A nanobody against an Erythrobacter DUF3297 family protein

An arginine on a loop of the target, a DUF3297 family protein from Erythrobacter, was the landmark of this site: three consecutive nanobody residues met it, through a salt bridge, a hydrogen bond and aromatic packing. All structures here were computer models, and effects on binding were predicted from them rather than measured.

Target sequence: MTEENTPKPSGNDVPPAHLSVNPRNPAFDAEVLQRGVGIRFKDRVRTDIEEYSITEGWVRVQAGKTVDRKGQPLTIKLTGPVEAWYEDLGDNPPVAKRD

Starting nanobody, numbered sequentially along its chain: EVQLVESGGGLVQPGGSLRLSCAASGRSFSRDIMGWFRQAPGKGRELVASINPDGSDTYYPDSVEGRFTISRDNAKRMVYLQMNSLRAEDTAVYYCAARYRYGGSLRYDYWGQGTQVTVSS

Predicted complex (target, then binder):
């Protein structure tokens, strides 16, 4: 209730529930990727996330330097709570999470 | 930091061709995934081509597949977009963008300022 002078609109400025950096994935979204999305997974901030689902509670992380047959990094799926926010909003951005 | 500068936009008739160029400066270009994006008035920004660091994998959405070709020259730090069979709906500002393939977050890290392409009779 204390953020009356926020320079950005509040409330609705959160990342989508599903996002992928892989343009072949239907969850790819150029406008979202222009802004950048921060991820907290199981209470730790991660910077190796290639795809996430807040609703289903998982992330896909790079599996080292190995690539698949289409030249994309191989990923492994990890299950757990996911929180996401836009990186262009400064301190204390609105957070998308399952609730 | 990477700086990206697009060039080659202009006015062209339907059915014509243009070649866009993107000059990169700054840190190592050869490790980045590069993409061309476009944004028409009143529309969201969309990817129209991407290319991995060594050029061995390219992607195009159905709307431009077969008409647009992305390429890169890592020695010259250039990315190109050859656009053939242009249509009125290809009218947009075109942006070059870079994403670090490993260790990056969910974003394209660097963007050019754009070059206008107008397809008009």
């Amino acid at each position: 209730m204390t953020e009356e002078n926020t320079p950005k609109p509040s409330g609705n400025d959160v990342p989508p529930a599903h996002l992928s950096v892989n343009p072949r994935n239907p969850a790819f979204d150029a406008e979202v990727l222009q802004r950048g999305v921060g991820i907290r997974f199981k209470d730790r901030v991660r910077t190796d996330i290639e795809e996430y689902s807040i609703t289903e509670g998982w992330v896909r992380v790079q599996a080292g330097k190995t690539v698949d047959r289409k030249g994309q990094p191989l990923t492994i799926k990890l299950t757990g709570p996911v929180e996401a926010w836009y990186e262009d909003l400064g301190d204390n951005p609105p957070v998308a999470k399952r609730d | 930091e990477v700086q990206l500068v697009e060039s080659g936009g202009g006015l062209v008739q339907p059915g014509g061709s243009l070649r866009l160029s993107c000059a990169a400066s700054g840190r190592s270009f050869s490790r980045d995934i590069m993409g061309w994006f476009r944004q028409a008035p009143g529309k969201g920004r969309e990817l129209v081509a991407s290319i991995n660091p060594d050029g061995s994998d390219t992607y195009y959405p159905d709307s431009v597949e077969g008409r647009f070709t992305i390429s890169r020259d890592n020695a010259k730090r250039m990315v190109y977009l050859q656009m053939n069979s242009l249509r009125a709906e290809d009218t947009a500002v075109y942006y070059c963008a870079a994403r670090y393939r490993y260790g990056g977050s969910l974003r394209y890290d660097y963007w050019g300022q754009g070059t206008q392409v107008t397809v008009s009779s």

That arginine, target R24, faced D57, T58 and Y59 of the binder's CDR2. In CDR3, binder L106 lay in a largely hydrophobic pocket formed by target L19, V37, I39, I49, E50 and Y52. Each variant carried binder changes made on the baseline, the best design up to that point.

The variant with Y59V, R101L and G103L was a poorer predicted binder. Valine still lay against target P23 and R24 but could not supply the tyrosine's hydrogen bond to the P23 backbone, and binder L47 also lost contact with P23. Both leucines kept their predecessors' contacts, so the cost may have arisen around P23, despite a few gains elsewhere.

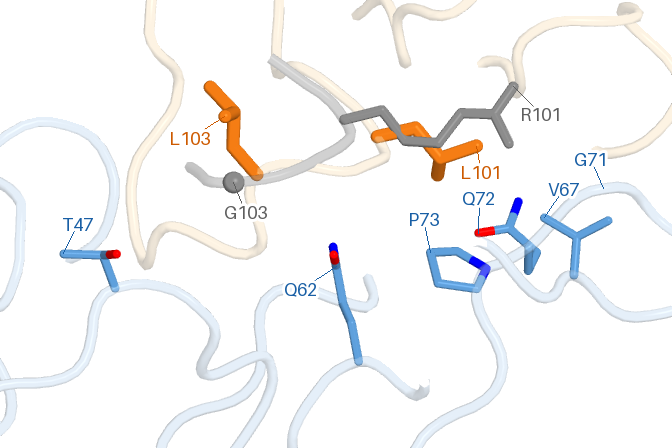
Binder R101L and G103L are shown near target T47, Q62 and P73, with old side chains gray, new ones orange and target residues blue. Throughout, dashed lines are the polar contacts of just the one model drawn; a bond that most other predictions lack is treated as absent in the text.

Combining D57Q, Y59S and L106I was predicted to be strongly deleterious. The nanobody could not be placed reliably, leaving no new contacts to inspect. The changes removed a charge and a ring beside target R24 while reshaping the pocket residue, and their effects could not be separated.

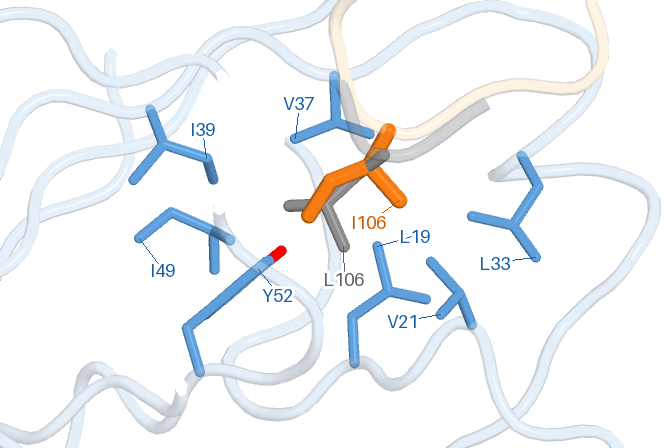
Binder L106I is shown among target L19, V37, I39, I49 and Y52.

R101Q alone gave a better predicted binder and became the baseline. Glutamine kept the backbone hydrogen bond to target Q62 and the packing against P73. Binder Y102 now also reached P73, and the backbone of binder G103 bonded to Q62, although Y59 lost its hydrogen bond. The shorter, neutral side chain may have let the loop settle more comfortably.

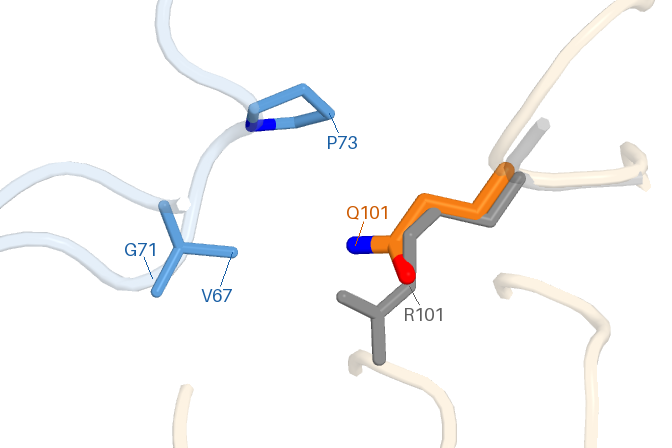
Binder R101Q is shown beside target V67, G71 and P73.

T58Y, S105Y and L106W together made a much poorer predicted binder. No dependable pose emerged. Tryptophan may have been too bulky for the pocket that leucine occupied, though either new tyrosine could also have interfered.

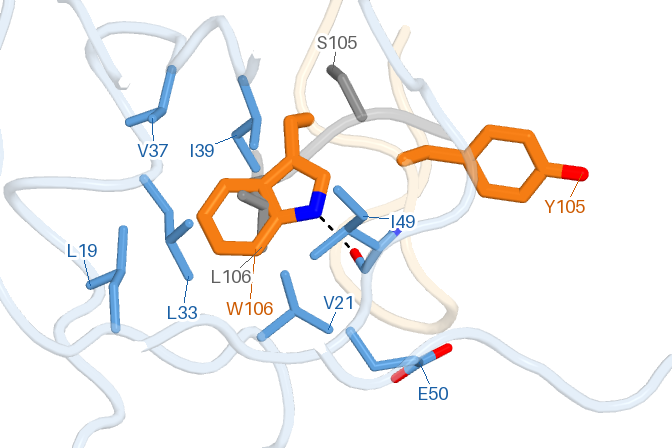
Binder L106W and S105Y are shown with target L19, V37, I39 and I49.

On its own, Y59L was predicted to be strongly deleterious. Leucine still touched target P23 and R24, and the only bond lost ran from binder G103 to target Q62. The contacts hardly explained so large an effect, but a flat ring plausibly suited the proline and arginine surfaces better than a branched chain.

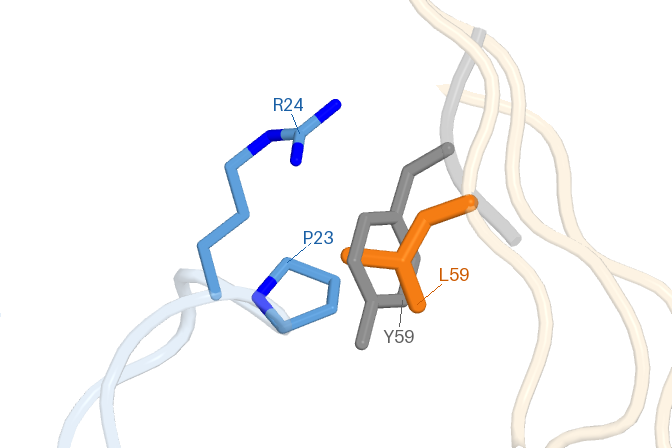
Binder Y59L is shown against target P23 and R24.

The set D32N, S105P and L106M was predicted to be beneficial and was carried forward. Methionine preserved the backbone hydrogen bond with target V37 and traded packing against V37 and E50 for S20 and V21, perhaps because its flexible chain could follow the pocket further. Proline rested on target E87, which the baseline's serine had only grazed. Binder G104 gained a backbone bond with target T47, and binder Y108 reached target F28. Position 32 made no lasting contact, and no single change could be given the credit.

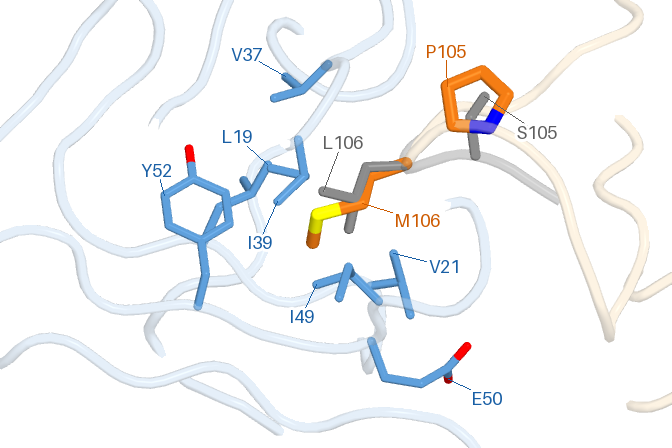
Binder L106M and S105P are shown with target L19, V21, V37 and Y52.

With N52V, Y102F and G103P, the nanobody was a far poorer predicted binder. Binder Y102 had packed against target K65 and hydrogen-bonded to its backbone; phenylalanine, lacking the hydroxyl, lay against Q62 and P73. Positions 52 and 103 stayed marginal to the interface, but proline may have restricted a turn that glycine allowed.

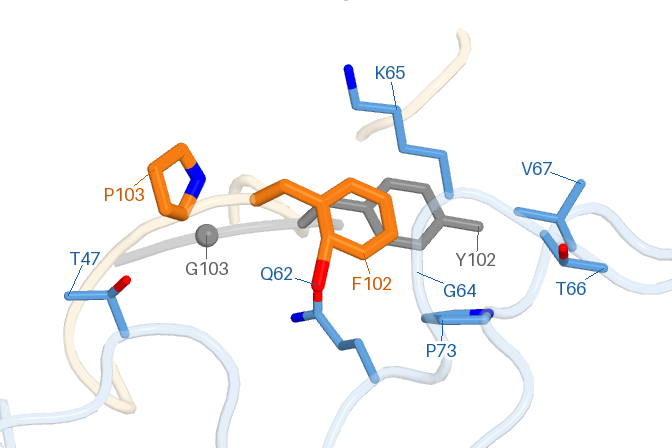
Binder Y102F and G103P are shown near target T47, Q62, K65 and P73.

D54S was predicted to be neutral, and the baseline stood. Neither aspartate nor serine made a persistent contact with the target from this CDR2 position.

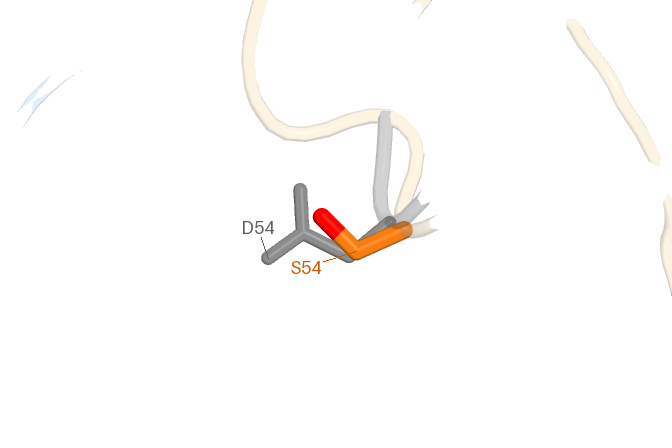
Binder D54S is shown with no target residue near enough to draw.

Y59M, R99V and Y102E were jointly predicted to be highly deleterious. Methionine retained contact with target P23 and R24, and valine with V21, while glutamate gave up target K65 and P73 and only brushed T47. Binder T58 and Q101 lost their backbone hydrogen bonds, and D57 came away from target K70, suggesting a disturbance across both binder loops.

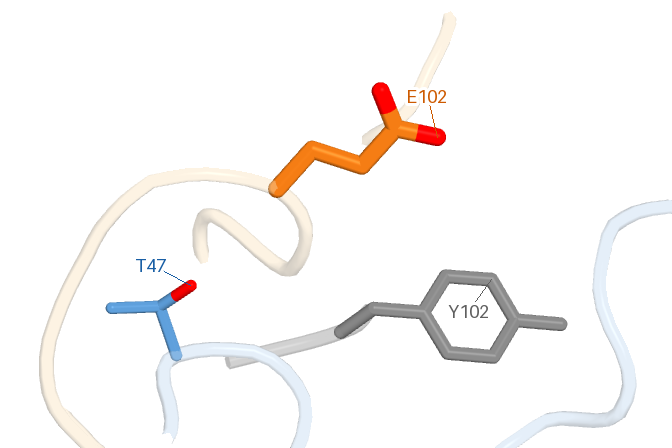
Binder Y102E is shown near target T47, with the old binder laid onto the new pose.

A variant bearing D57S, Y102M and M106L was a much poorer predicted binder. Its placement was uncertain. Since leucine had fitted the pocket before, losing the charge that paired with target R24 was a plausible cause, though not an isolated one.

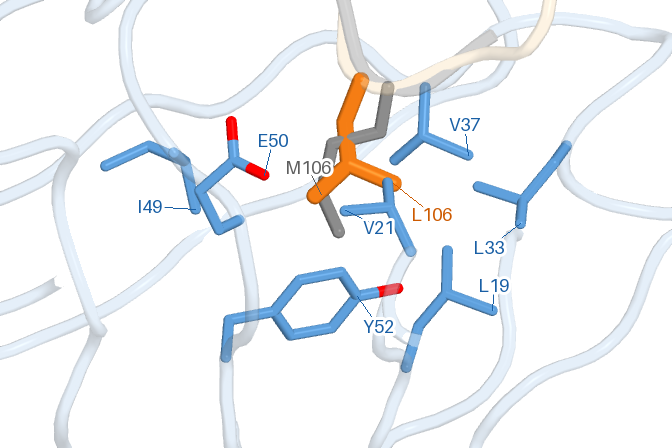
Binder M106L is shown among target L19, V21, V37, I49 and Y52.

D57N, G103S and P105I were predicted to be severely deleterious as a group. The model settled on no trustworthy arrangement. Asparagine resembles aspartate in shape but cannot form its salt bridge with target R24, and the other changes may have altered the CDR3 turn.

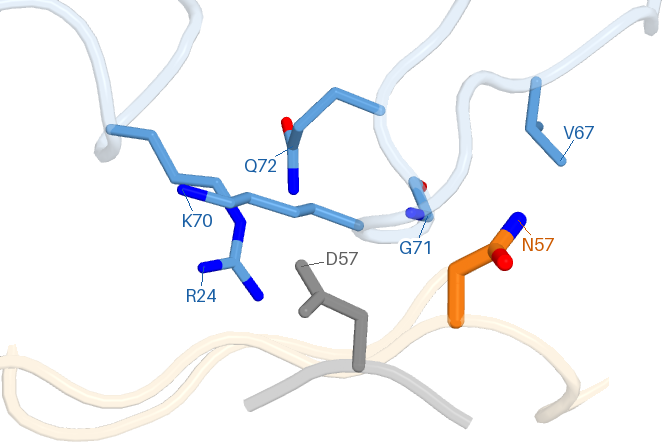
Binder D57N is shown with target R24, K70 and Q72.

Introducing S28T, Q101G and Y102M produced a far poorer predicted binder. In the baseline, binder Q101 and Y102 had bonded to the target backbone at G71 and K65, while S28 had no regular partner. Glycine may have loosened the loop, but without a reliable pose the cause remained open.

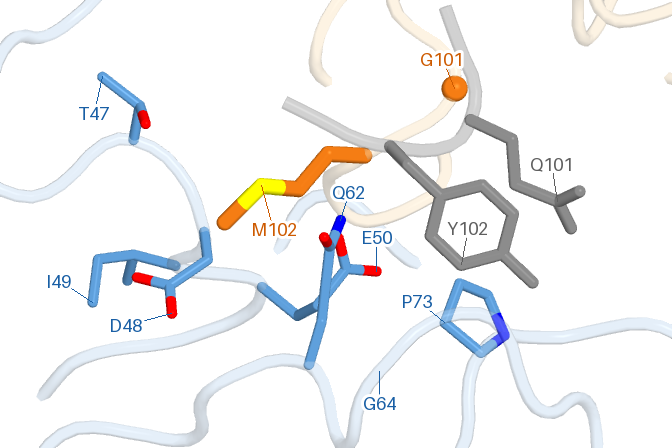
Binder Y102M and Q101G are shown near target Q62, G64 and P73, with the variant laid onto the earlier design's pose.

D54S, Y100S and Y102E yielded a better predicted binder, which became the baseline. None of the new side chains held a steady contact. The hold of binder Y102 on target K65 and P73 disappeared, as did that of Q101 on target Q62, G71 and P73. The contacts therefore did not explain the gain, although they suggested that this edge of the interface was dispensable.

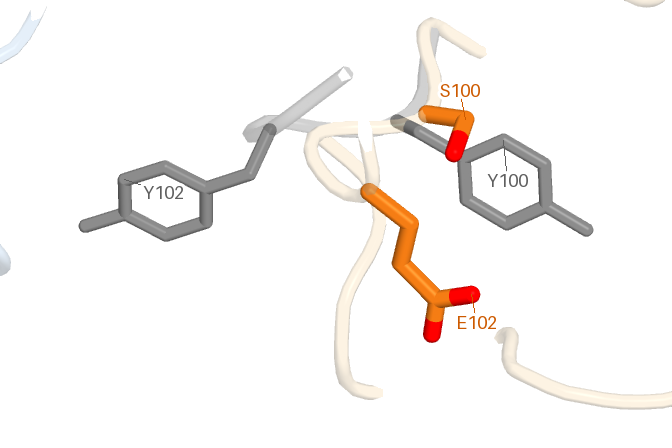
Binder Y102E and Y100S are shown with the old binder laid onto the new pose and no target residue close enough to draw.

The combination of Y59F, G104S and Y108N was predicted to be strongly deleterious. It gave no convincing pose. Asparagine removed the ring that had rested on target F28, and serine may have strained the backbone bonded to target T47. The effect of dropping the hydroxyl of binder Y59 could not be judged separately.

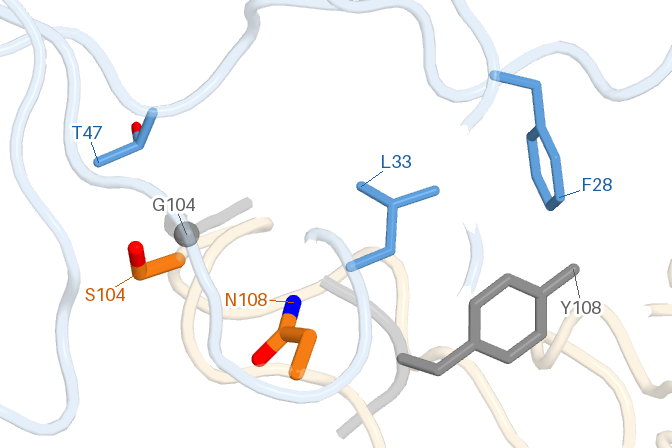
Binder Y108N and G104S are shown with target F28, L33 and T47, with the variant laid onto the earlier design's pose.

D57S, P105A and M106L made for a much poorer predicted binder. Serine bonded to the backbone of target K70 but lost the R24 salt bridge and the Q72 hydrogen bond. Alanine scarcely reached target E87, while leucine still filled the pocket. New bonds from binder Q101 to target Q62 and from binder R107 to target E87 apparently did not compensate.

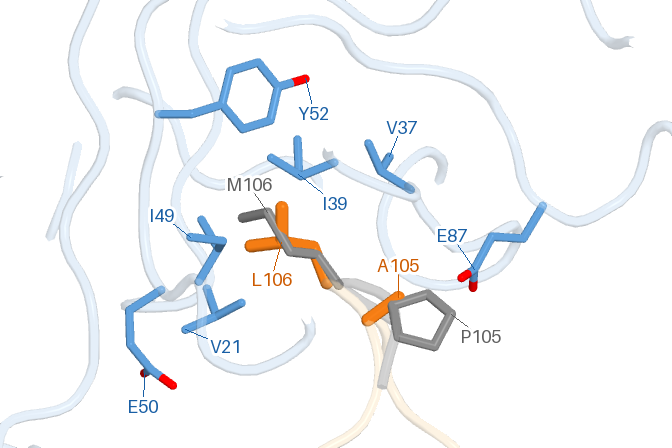
Binder M106L and P105A are shown with target V21, V37, Y52 and E87.

R99Q, G103R and P105L were together predicted to be highly deleterious. Glutamine lost the salt bridge to target E50 and most of the contact with V21, and the new arginine only skimmed T47. Leucine moved from target E87 to D48 and I49 and took over the T47 backbone bond from binder G104. Binder M106 also shifted its contacts, suggesting that the loop had been reseated less favorably.

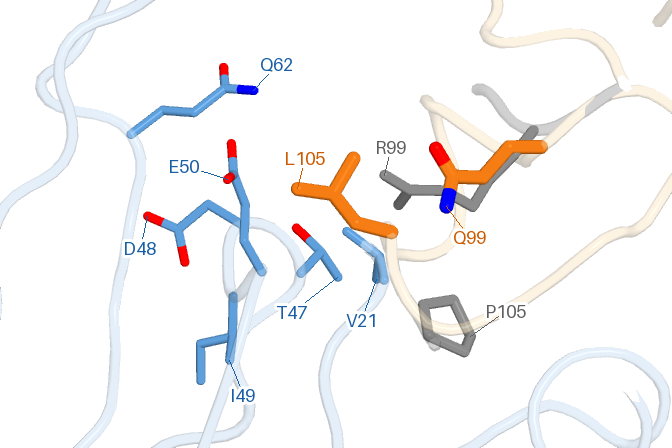
Binder P105L and R99Q are shown near target V21, T47, I49 and E50, with the old binder laid onto the new pose.

The best design overall carried D32N, D54S, Y100S, R101Q, Y102E, S105P and L106M. It was a far better predicted binder than the starting nanobody, with a confidently modelled interface.

Final sequence: EVQLVESGGGLVQPGGSLRLSCAASGRSFSRNIMGWFRQAPGKGRELVASINPSGSDTYYPDSVEGRFTISRDNAKRMVYLQMNSLRAEDTAVYYCAARSQEGGPMRYDYWGQGTQVTVSS

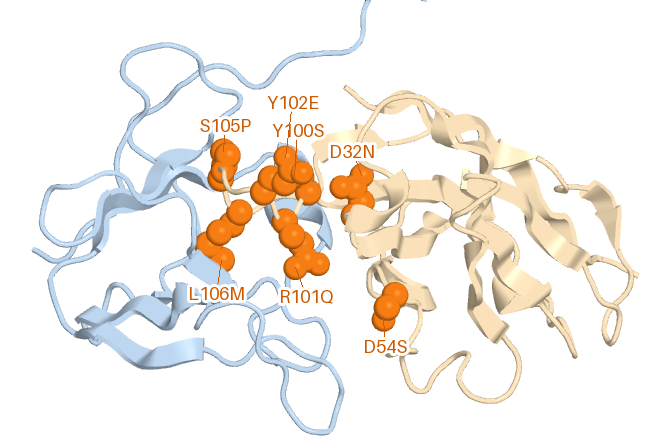
The whole final complex is shown with the target pale blue, the binder pale orange and side chains that differ from the start as orange spheres.

The predictions favored a binder anchored in two places. At target R24, they preferred an acidic D57 and an aromatic Y59, with the T58 backbone bonded between them. In the target's hydrophobic pocket, they favored a flexible nonpolar residue at binder position 106, best seen as methionine following G104 and P105. Around it, binder R99 paired with target E50, Y108 rested on target F28, and backbone bonds tied CDR3 to target T47, V37 and L33. Binder framework residues F37, R45, L47 and W111 completed the surface, while positions 32, 54 and 100 to 102 accepted polar residues without steady contacts.

The clearest change to avoid was leucine in place of the ring at 59. Variants that neutralized D57, replaced R99, G103, G104 or Y108, or put isoleucine or tryptophan at 106 were also all poorer predicted binders, though each of those changes was seen only in combination with others.